# Reading swaps in a nanobody against an HTH cro/C1-type protein

The target is an HTH cro/C1-type domain-containing protein from Lacticaseibacillus, or possibly one domain of it.

Target sequence: MLQRAAKDVKVSIKNRLNERGMTQREIGKMLGISAQQMSRAVAGASGPRDIEIREQIYKILGMDEKEV

Starting nanobody: QVQLVESGGGLVQAGGSLRLSCAASGNYGDISLWGWYRQTPGSQRELVATILSDKGSDAGNTNYVDSVKGRFTISGDNAKNTVYLQMSSLKPEDTAVYYCNLMAIIKSTSRLEQYWGQGTQVTVSS

Folding the sequences together gives this model.
């Protein structure tokens, strides 16, 4: 469940990035966070900071947590 | 809180042009994501175009949905806290309420916040 949920998170974010014509780099610059922090969040990492960053990614991409 | 005011909507014949404006008031971070969205009754609000603005830079990255590429241009004027949507070669299917969206880190809260304008009607007659 958790491993499958993490794969679903990454796919969902990548698909929405493609739909919106945006990149992880652009979002990282906007949020003031490193490429590594962005990559961890997109990959579905489960640390509190990773979850917080991912919620901001969802907001920027017009995704609610319920999509993942 | 930031407030957004759209203007420039109206009635235009197919093939015509309109320029929408969205002016922000209030304080927000130097890097901000602006978007134009549109909505018809009974449908979800859909993205049209975005511009990633950096107040310390001359240009922002722009992105468009396929249905408007080559016809619509999003641009910004950092000095006026304003973004524009230049719409050309308008079609009846472009008829919608157009909304401006702004996302930025708000300095006083250090949190990402999202703001919407009240919308401006664009009607394209055939």
């Amino acid at each position: 469940m958790l491993q499958r949920a993490a794969k679903d998170v990454k796919v969902s974010i990548k698909n929405r990035l493609n739909e919106r014509g945006m990149t992880q780099r652009e979002i990282g610059k906007m949020l003031g966070i490193s490429a590594q922090q962005m990559s961890r969040a997109v990959a579905g990492a489960s640390g509190p900071r990773d979850i917080e960053i991912r919620e901001q990614i969802y907001k920027i991409l017009g995704m609610d947590e319920k999509e993942v | 809180q930031v407030q957004l005011v759209e203007s420039g909507g109206g009635l235009v014949q197919a093939g015509g042009s309109l320029r929408l404006s969205c002016a922000a008031s209030g304080n927000y971070g130097d890097i901000s994501l602006w978007g134009w969205y549109r909505q018809t009754p009974g449908s979800q609000r859909e993205l049209v175009a975005t511009i990633l603005s950096d107040k310390g830079s001359d240009a922002g990255n722009t992105n468009y949905v396929d249905s408007v590429k080559g016809r619509f241009t999003i641009s910004g004027d950092n000095a006026k806290n304003t973004v524009y949507l230049q719409m050309s070669s308008l079609k009846p299917e472009d008829t919608a309420v157009y909304y401006c969206n702004l996302m930025a880190i708000i300095k006083s809260t250090s949190r990402l916040e999202q703001y919407w304008g009240q919308g401006t009607q664009v009607t394209v007659s055939s």

The site is mostly helical, mixing greasy target residues (Met22, Met30, Leu31, Ile60) with polar and charged ones (including Arg20, Glu26, Lys29, Gln56 and Lys59).

In the starting binder's CDR1, Ile31 rests on target Met30, and Leu33 on target Met22 and Met30. Leu52 of CDR2 lies against target Glu26, to which framework Asn61 hydrogen-bonds, while framework Leu47 meets target Arg20. In CDR3, Met103 and Leu112 cover target Lys59 and Ile60. Leu112 also touches target Gln56 and makes a backbone hydrogen bond to target Lys59.

Numbering is sequential along each chain, not an antibody scheme, and residues not marked as the target's are the binder's. All structures and binding changes here are computational predictions, not observations.

## Ile31Pro/Leu52Thr/Ala104Ser

Problem: Following these swaps, how does binding compare with the running best, the starting design?

Solution: It is predicted to be worse. No reliable pose emerges, so no single swap can be blamed. Two alter greasy side chains that meet target Met30 and Glu26, while Ala104 in CDR3 only grazes that methionine.

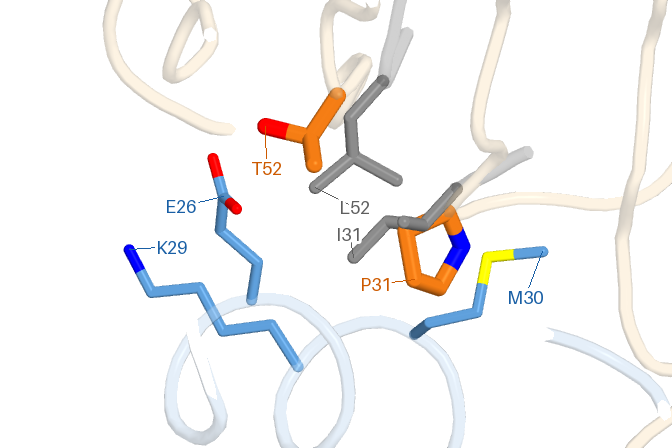
Leu52Thr and Ile31Pro, with old side chains gray, new ones orange, and target Glu26, Lys29 and Met30 blue. Throughout, dashed lines are the polar contacts of just the one model drawn; the description keeps to bonds found in a majority of the models.

## Leu112Glu

Problem: Does Leu112Glu weaken or strengthen binding?

Solution: It weakens predicted binding and leaves the pose uncertain. Glutamate might pair with target Lys59, but leucine probably serves better by covering that lysine's hydrocarbon stem and target Ile60.

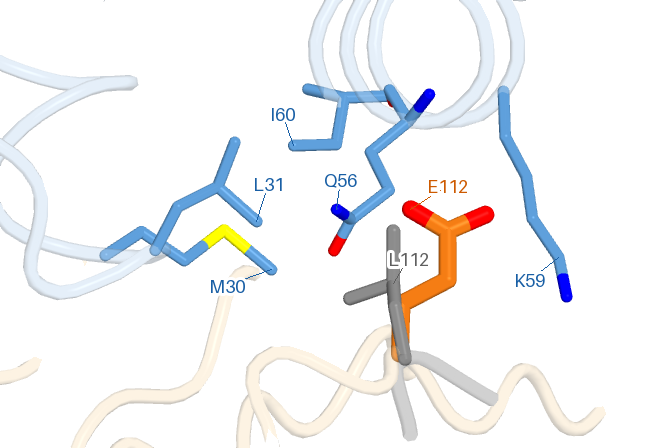
Leu112Glu overlaid on the earlier pose, with target Met30, Leu31, Gln56, Lys59 and Ile60.

## Leu52Gln

Problem: Does Leu52Gln loosen or tighten the binder's grip?

Solution: It loosens the modelled grip. Leucine lies against target Glu26, and no dependable pose shows what glutamine does instead. The loss suggests that nonpolar contact matters even beside an acid.

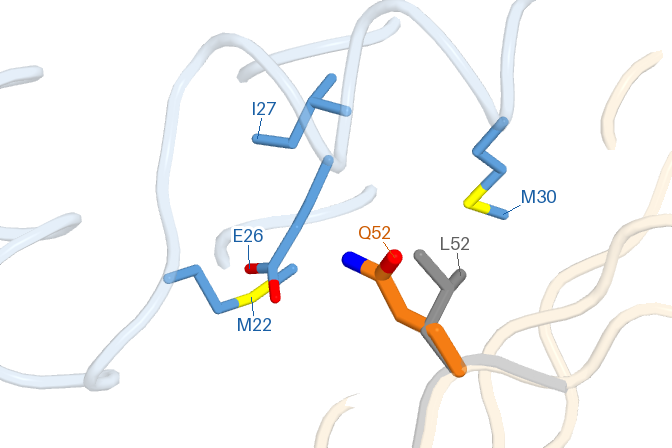
Leu52Gln overlaid on the earlier pose, with target Met22, Glu26, Ile27 and Met30.

## Leu33Arg/Ile105Phe/Leu112Ile/Gln114Tyr

Problem: Where does this candidate stand relative to the running best?

Solution: Behind it in predicted binding, with no clear placement. Arginine puts charge where Leu33 meets two target methionines, and isoleucine reshapes the broad contact at 112. Rings also replace CDR3's lightly engaged Ile105 and Gln114. Any of these could contribute.

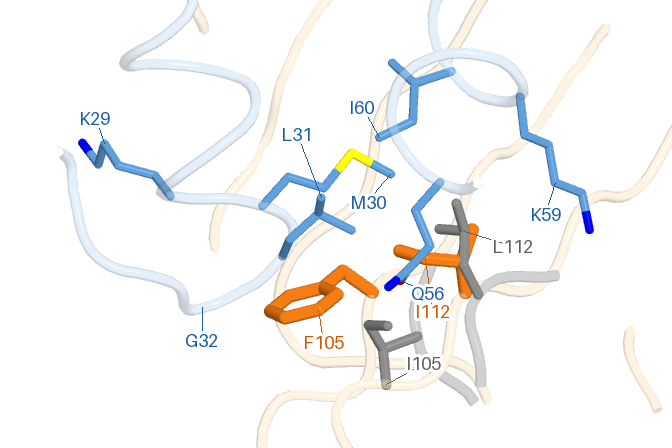
Leu112Ile and Ile105Phe overlaid on the earlier pose, near target Met30, Leu31, Gln56 and Lys59.

## Leu33Phe/Met103Ile/Leu112Asp/Glu113His

Problem: After these swaps, does the binder do better or worse?

Solution: It is expected to bind worse, and its pose is unresolved. Leu112Asp is a plausible culprit, since glutamate there is unfavorable alone, but the other swaps cannot be cleared.

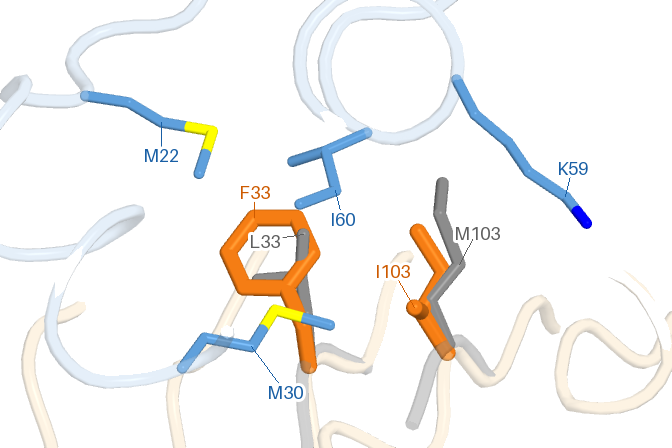
Leu33Phe and Met103Ile overlaid on the earlier pose, with target Met22, Met30, Lys59 and Ile60.

## Leu52Lys

Problem: Is binding weakened or strengthened by Leu52Lys?

Solution: Weakened, by prediction. Lysine could in principle form a salt bridge with target Glu26, but no trustworthy pose supports one. Opposite charge apparently cannot replace leucine's fit.

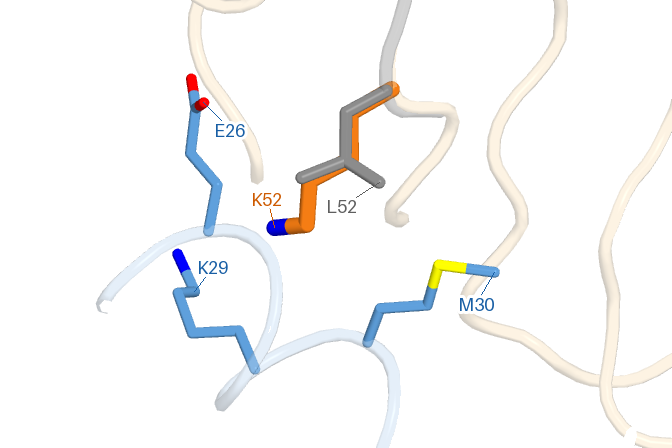
Leu52Lys overlaid on the earlier pose, with target Glu26, Lys29 and Met30.

## Ile31Asp/Thr50Gln/Gln114Glu

Problem: Do these swaps weaken or strengthen the grip?

Solution: They strengthen the predicted grip, and this becomes the running best. Asp31 keeps the contact with target Met30 and adds packing and a salt bridge with target Lys29. The pose shifts, and Asp54 in CDR2 pairs with the same lysine. Gln50, also in CDR2, brushes target Arg20 where threonine has no steady contact, and Glu114 meets target Lys59 more fully than glutamine does. The paired acids are a likely explanation, though no swap is isolated.

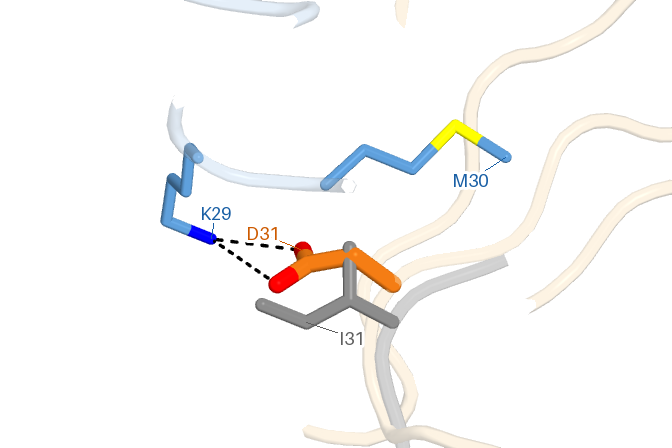
Ile31Asp with target Lys29 and Met30.

## Ser32Ile/Leu33Met/Leu52Ile/Ile105Met

Problem: Is this candidate ahead of the running best or behind it?

Solution: Behind, in computed binding. Met33 adds contact with target Ile60, Ile52 adds target Met30, and framework Asn63 hydrogen-bonds to the backbone of target Arg20. Positions 32 and 105 keep their partners. However, Asp31 loses its packing against target Lys29, and Asn61 its hydrogen bond to the backbone of target Gly21. These losses may outweigh the gains.

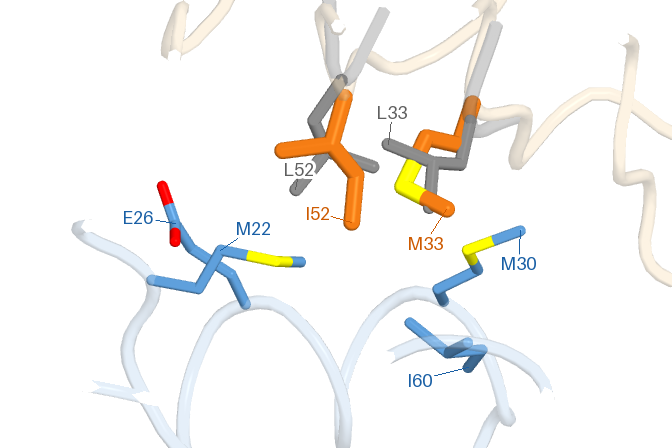
Leu33Met and Leu52Ile with target Met22, Glu26, Met30 and Ile60.

## Leu33Met/Leu52Ile/Leu112Phe

Problem: With these swaps, how does binding compare?

Solution: It is predicted to be far worse, with no convincing pose. In the running best, Leu112 nestles among target Leu31, Gln56, Lys59 and Ile60. The other two swaps appear in the previous, milder loss, so crowding by phenylalanine is a reasonable but unproven suspicion.

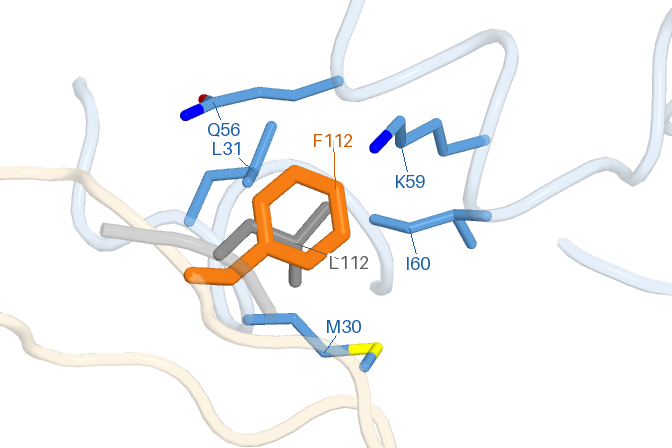
Leu112Phe with target Met30, Leu31, Gln56, Lys59 and Ile60.

## Lys55Arg/Gly56Asn/Ser57Thr/Met103Ile

Problem: Do these swaps weaken or strengthen binding?

Solution: They strengthen predicted binding, and all are carried forward. Ile103 retains methionine's contacts with target Lys59 and Ile60 and adds target Met30. Leu33 trades target Met30 for Ile60, and Glu114 loses its packing against target Lys59. The three CDR2 positions have no steady target contact before or after, so the branched isoleucine may explain the gain, though effects on loop shape remain possible.

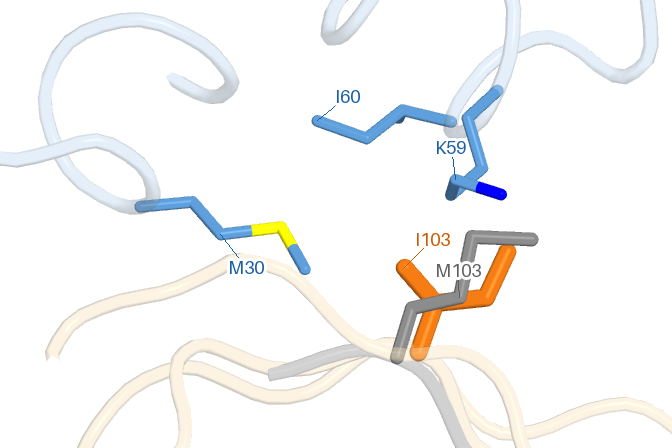
Met103Ile with target Met30, Lys59 and Ile60.

## Leu112Glu alongside Ile103

Problem: Does Leu112Glu loosen or tighten the grip in this setting?

Solution: It greatly loosens the modelled grip, and the binder cannot be placed reliably. Leucine's niche includes target Leu31 and Ile60, where a carboxylate would probably shed water with little compensation.

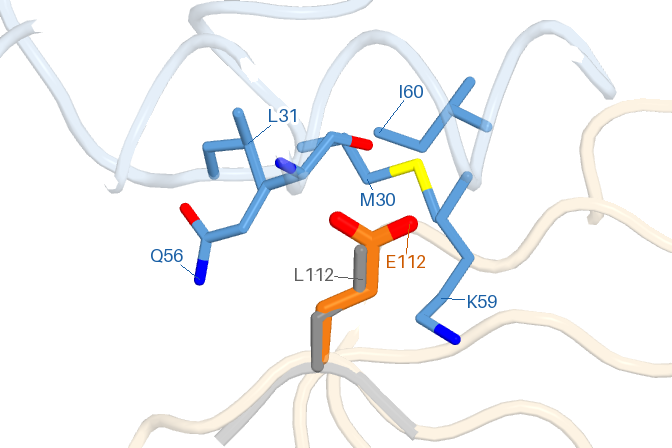
Leu112Glu overlaid on the earlier pose, with target Met30, Leu31, Gln56, Lys59 and Ile60.

## Leu33Glu/Ile105Tyr/Leu112Val

Problem: Where do these swaps leave the binder relative to the running best?

Solution: Far behind in predicted binding, without a settled pose. Glutamate puts charge where Leu33 meets target Ile60, valine shortens the reach of 112, and tyrosine adds bulk near target Met30 and Leu31. Their effects cannot be separated.

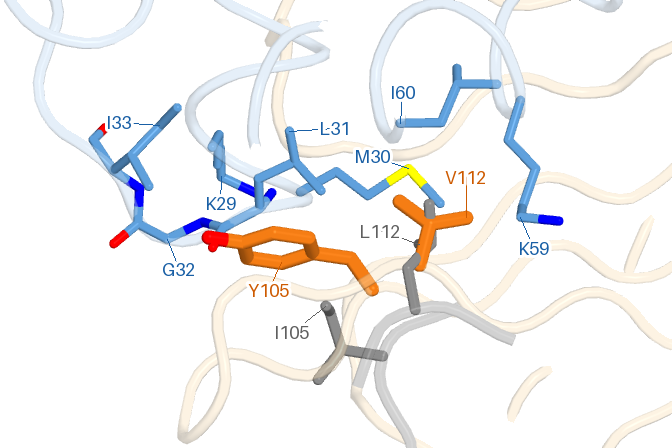
Leu112Val and Ile105Tyr overlaid on the earlier pose, near target Met30, Leu31, Lys59 and Ile60.

## Asp54Lys/Ala104Leu/Ile105Met

Problem: Following these swaps, how does the binder compare?

Solution: It is expected to bind far worse, and its placement is uncertain. Asp54Lys replaces a salt-bridge partner of target Lys29 with a like charge, a plausible cause. The CDR3 swaps, at positions that skim target Met30, may also contribute.

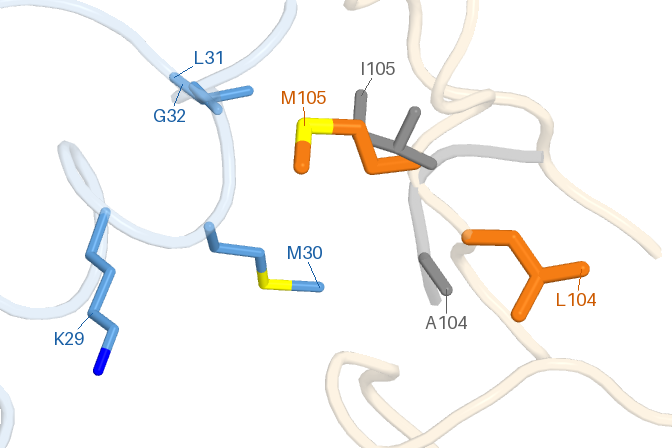
Ile105Met and Ala104Leu with target Lys29, Met30, Leu31 and Gly32.

## Leu52His

Problem: Does Leu52His weaken or strengthen binding?

Solution: It weakens computed binding. Histidine keeps the contact with target Glu26 and adds a hydrogen bond to it. Leu33 regains target Met22 and Met30, and Glu114 regains target Lys59, while Asp31 loses its packing against target Lys29. That loss may matter, but the contacts do not clearly explain the result.

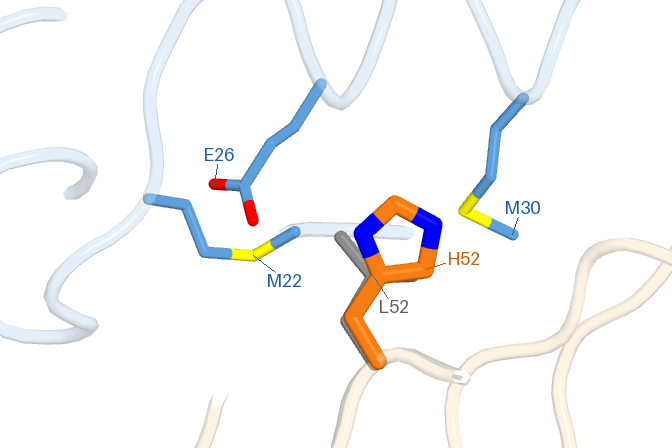
Leu52His with target Met22, Glu26 and Met30.

## Asp31Leu/Ser32Met/Leu52Tyr

Problem: Is the grip weaker or stronger with these swaps?

Solution: Far weaker, by prediction, with no credible pose. Leu31 cannot form aspartate's salt bridge with target Lys29, and tyrosine puts a large ring where Leu52 meets target Glu26. Either may hurt, and the role of Met32 is unknown.

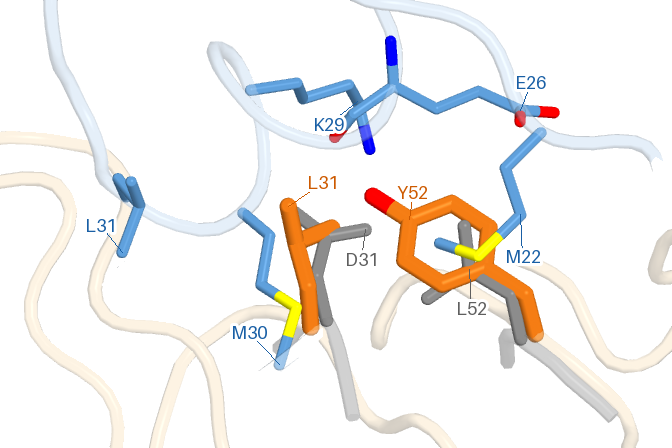
Asp31Leu and Leu52Tyr overlaid on the earlier pose, near target Glu26, Lys29 and Met30.

## Ser32Lys/Leu52Glu/Ile103Thr

Problem: Where does this candidate stand against the running best?

Solution: Far behind in modelled binding. With the pose unresolved, chemistry offers only suggestions: Glu52 may repel target Glu26, and threonine gives target Met30 and Ile60 less greasy surface than Ile103 does.

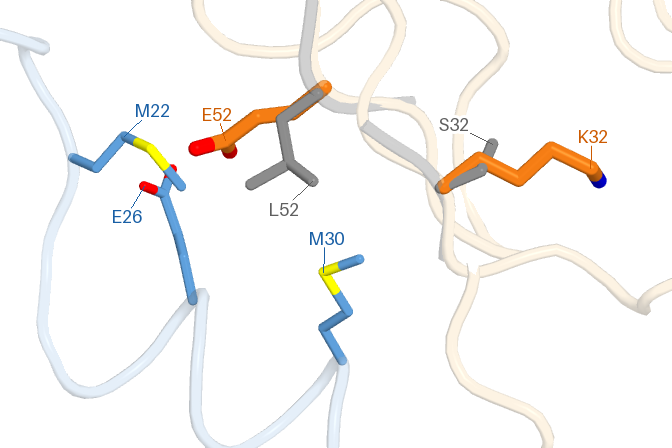
Leu52Glu and Ser32Lys overlaid on the earlier pose, with target Met22, Glu26 and Met30.

## Asp31Leu/Ser32Phe/Ile103Phe/Leu112Glu

Problem: After these swaps, is binding better, worse or comparable?

Solution: It is predicted to be far worse, and the binder sits differently. Glu112 forms salt bridges with target Arg25 and Lys29 but lies near the like charge of target Glu26. Leu31 meets target Met22, Phe103 meets target Lys29 and Met30, and position 32 still only grazes target Met30. The new bridges apparently cannot repay 103 and 112 leaving target Lys59 and Ile60, or the loss of Asp31.

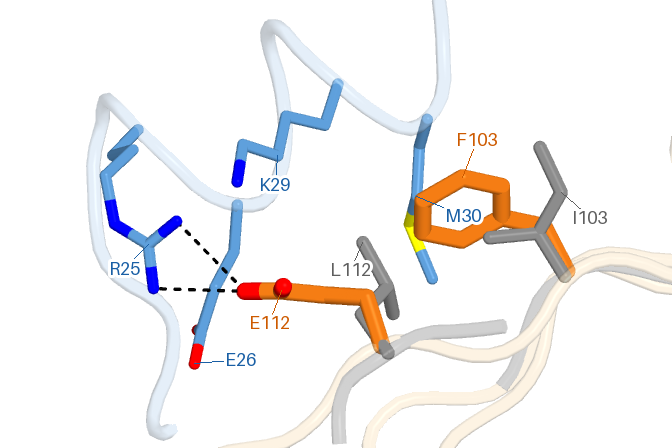
Leu112Glu and Ile103Phe, the old binder overlaid on the new pose, with target Arg25, Glu26, Lys29 and Met30.

## Asp31Phe/Gln50Thr/Thr57Ile

Problem: Does this combination weaken or strengthen binding?

Solution: It weakens predicted binding. Phe31 still lies against target Lys29 and Met30 but forms no salt bridge. Thr50 gives up a faint contact with target Arg20, and position 57 stays unengaged. Asn63 gains hydrogen bonds to the backbone of target Glu19 and Arg20, seemingly too little to offset the missing charge pair.

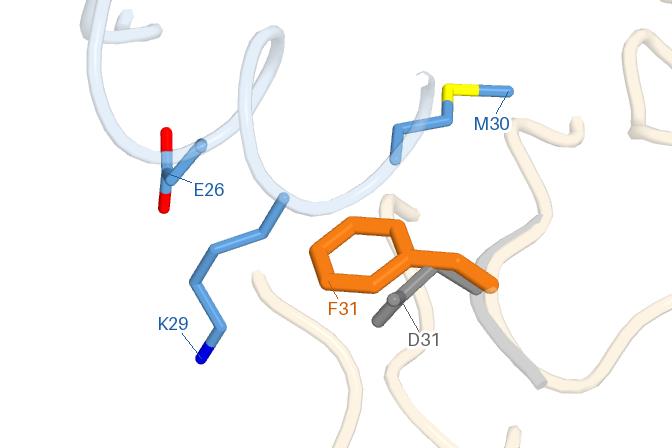
Asp31Phe with target Glu26, Lys29 and Met30.

## Trp34Arg

Problem: Does Trp34Arg loosen or tighten the grip?

Solution: It tightens the predicted grip and is kept. Neither side chain at this CDR1 position touches the target steadily, so contacts do not explain the gain. An indirect effect on loop shape or charge is possible.

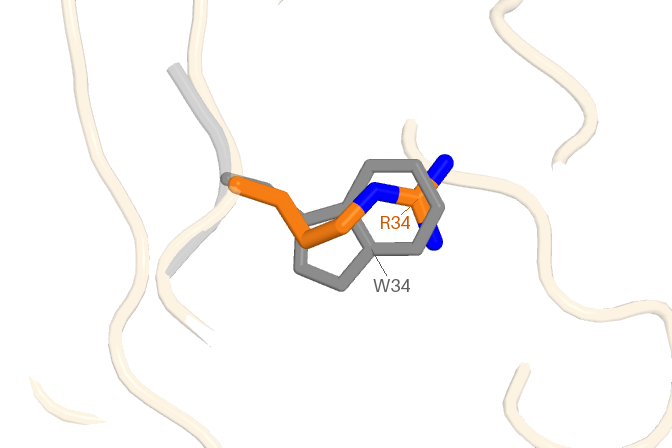
Trp34Arg, with no target residue close enough to draw.

## The resulting design

The overall best carries Ile31Asp/Trp34Arg/Thr50Gln/Lys55Arg/Gly56Asn/Ser57Thr/Met103Ile/Gln114Glu. It is predicted to bind far better than the start, with moderate confidence in its modelled interface.

Final sequence: QVQLVESGGGLVQAGGSLRLSCAASGNYGDDSLRGWYRQTPGSQRELVAQILSDRNTDAGNTNYVDSVKGRFTISGDNAKNTVYLQMSSLKPEDTAVYYCNLIAIIKSTSRLEEYWGQGTQVTVSS

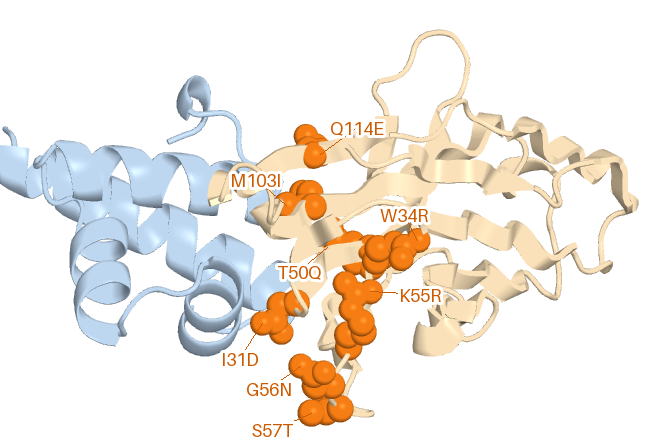
The final complex, target pale blue and binder pale orange, with side chains that differ from the start as orange spheres.

## What this target wants

The predictions favor medium-sized aliphatic side chains over the target's Met30, Leu31, Lys59 and Ile60: Leu112 most clearly, with Ile103 and Leu33 supported only by combined swaps. They favor acids at 31 and 54 to pair with target Lys29, and leucine at 52 against target Glu26. Framework Leu47, Asn61 and Asn63 complete the interface around target Arg20, Gly21 and Glu26, though no swap tests them. Arginine is preferred to tryptophan at 34 for reasons that remain unclear.

The predictions argue against an acid at 112 and against glutamine, lysine or histidine at 52. Combinations that reshape Leu112 or remove either acid facing target Lys29 also fare worse, and an added hydrogen bond or salt bridge does not by itself promise better computed binding.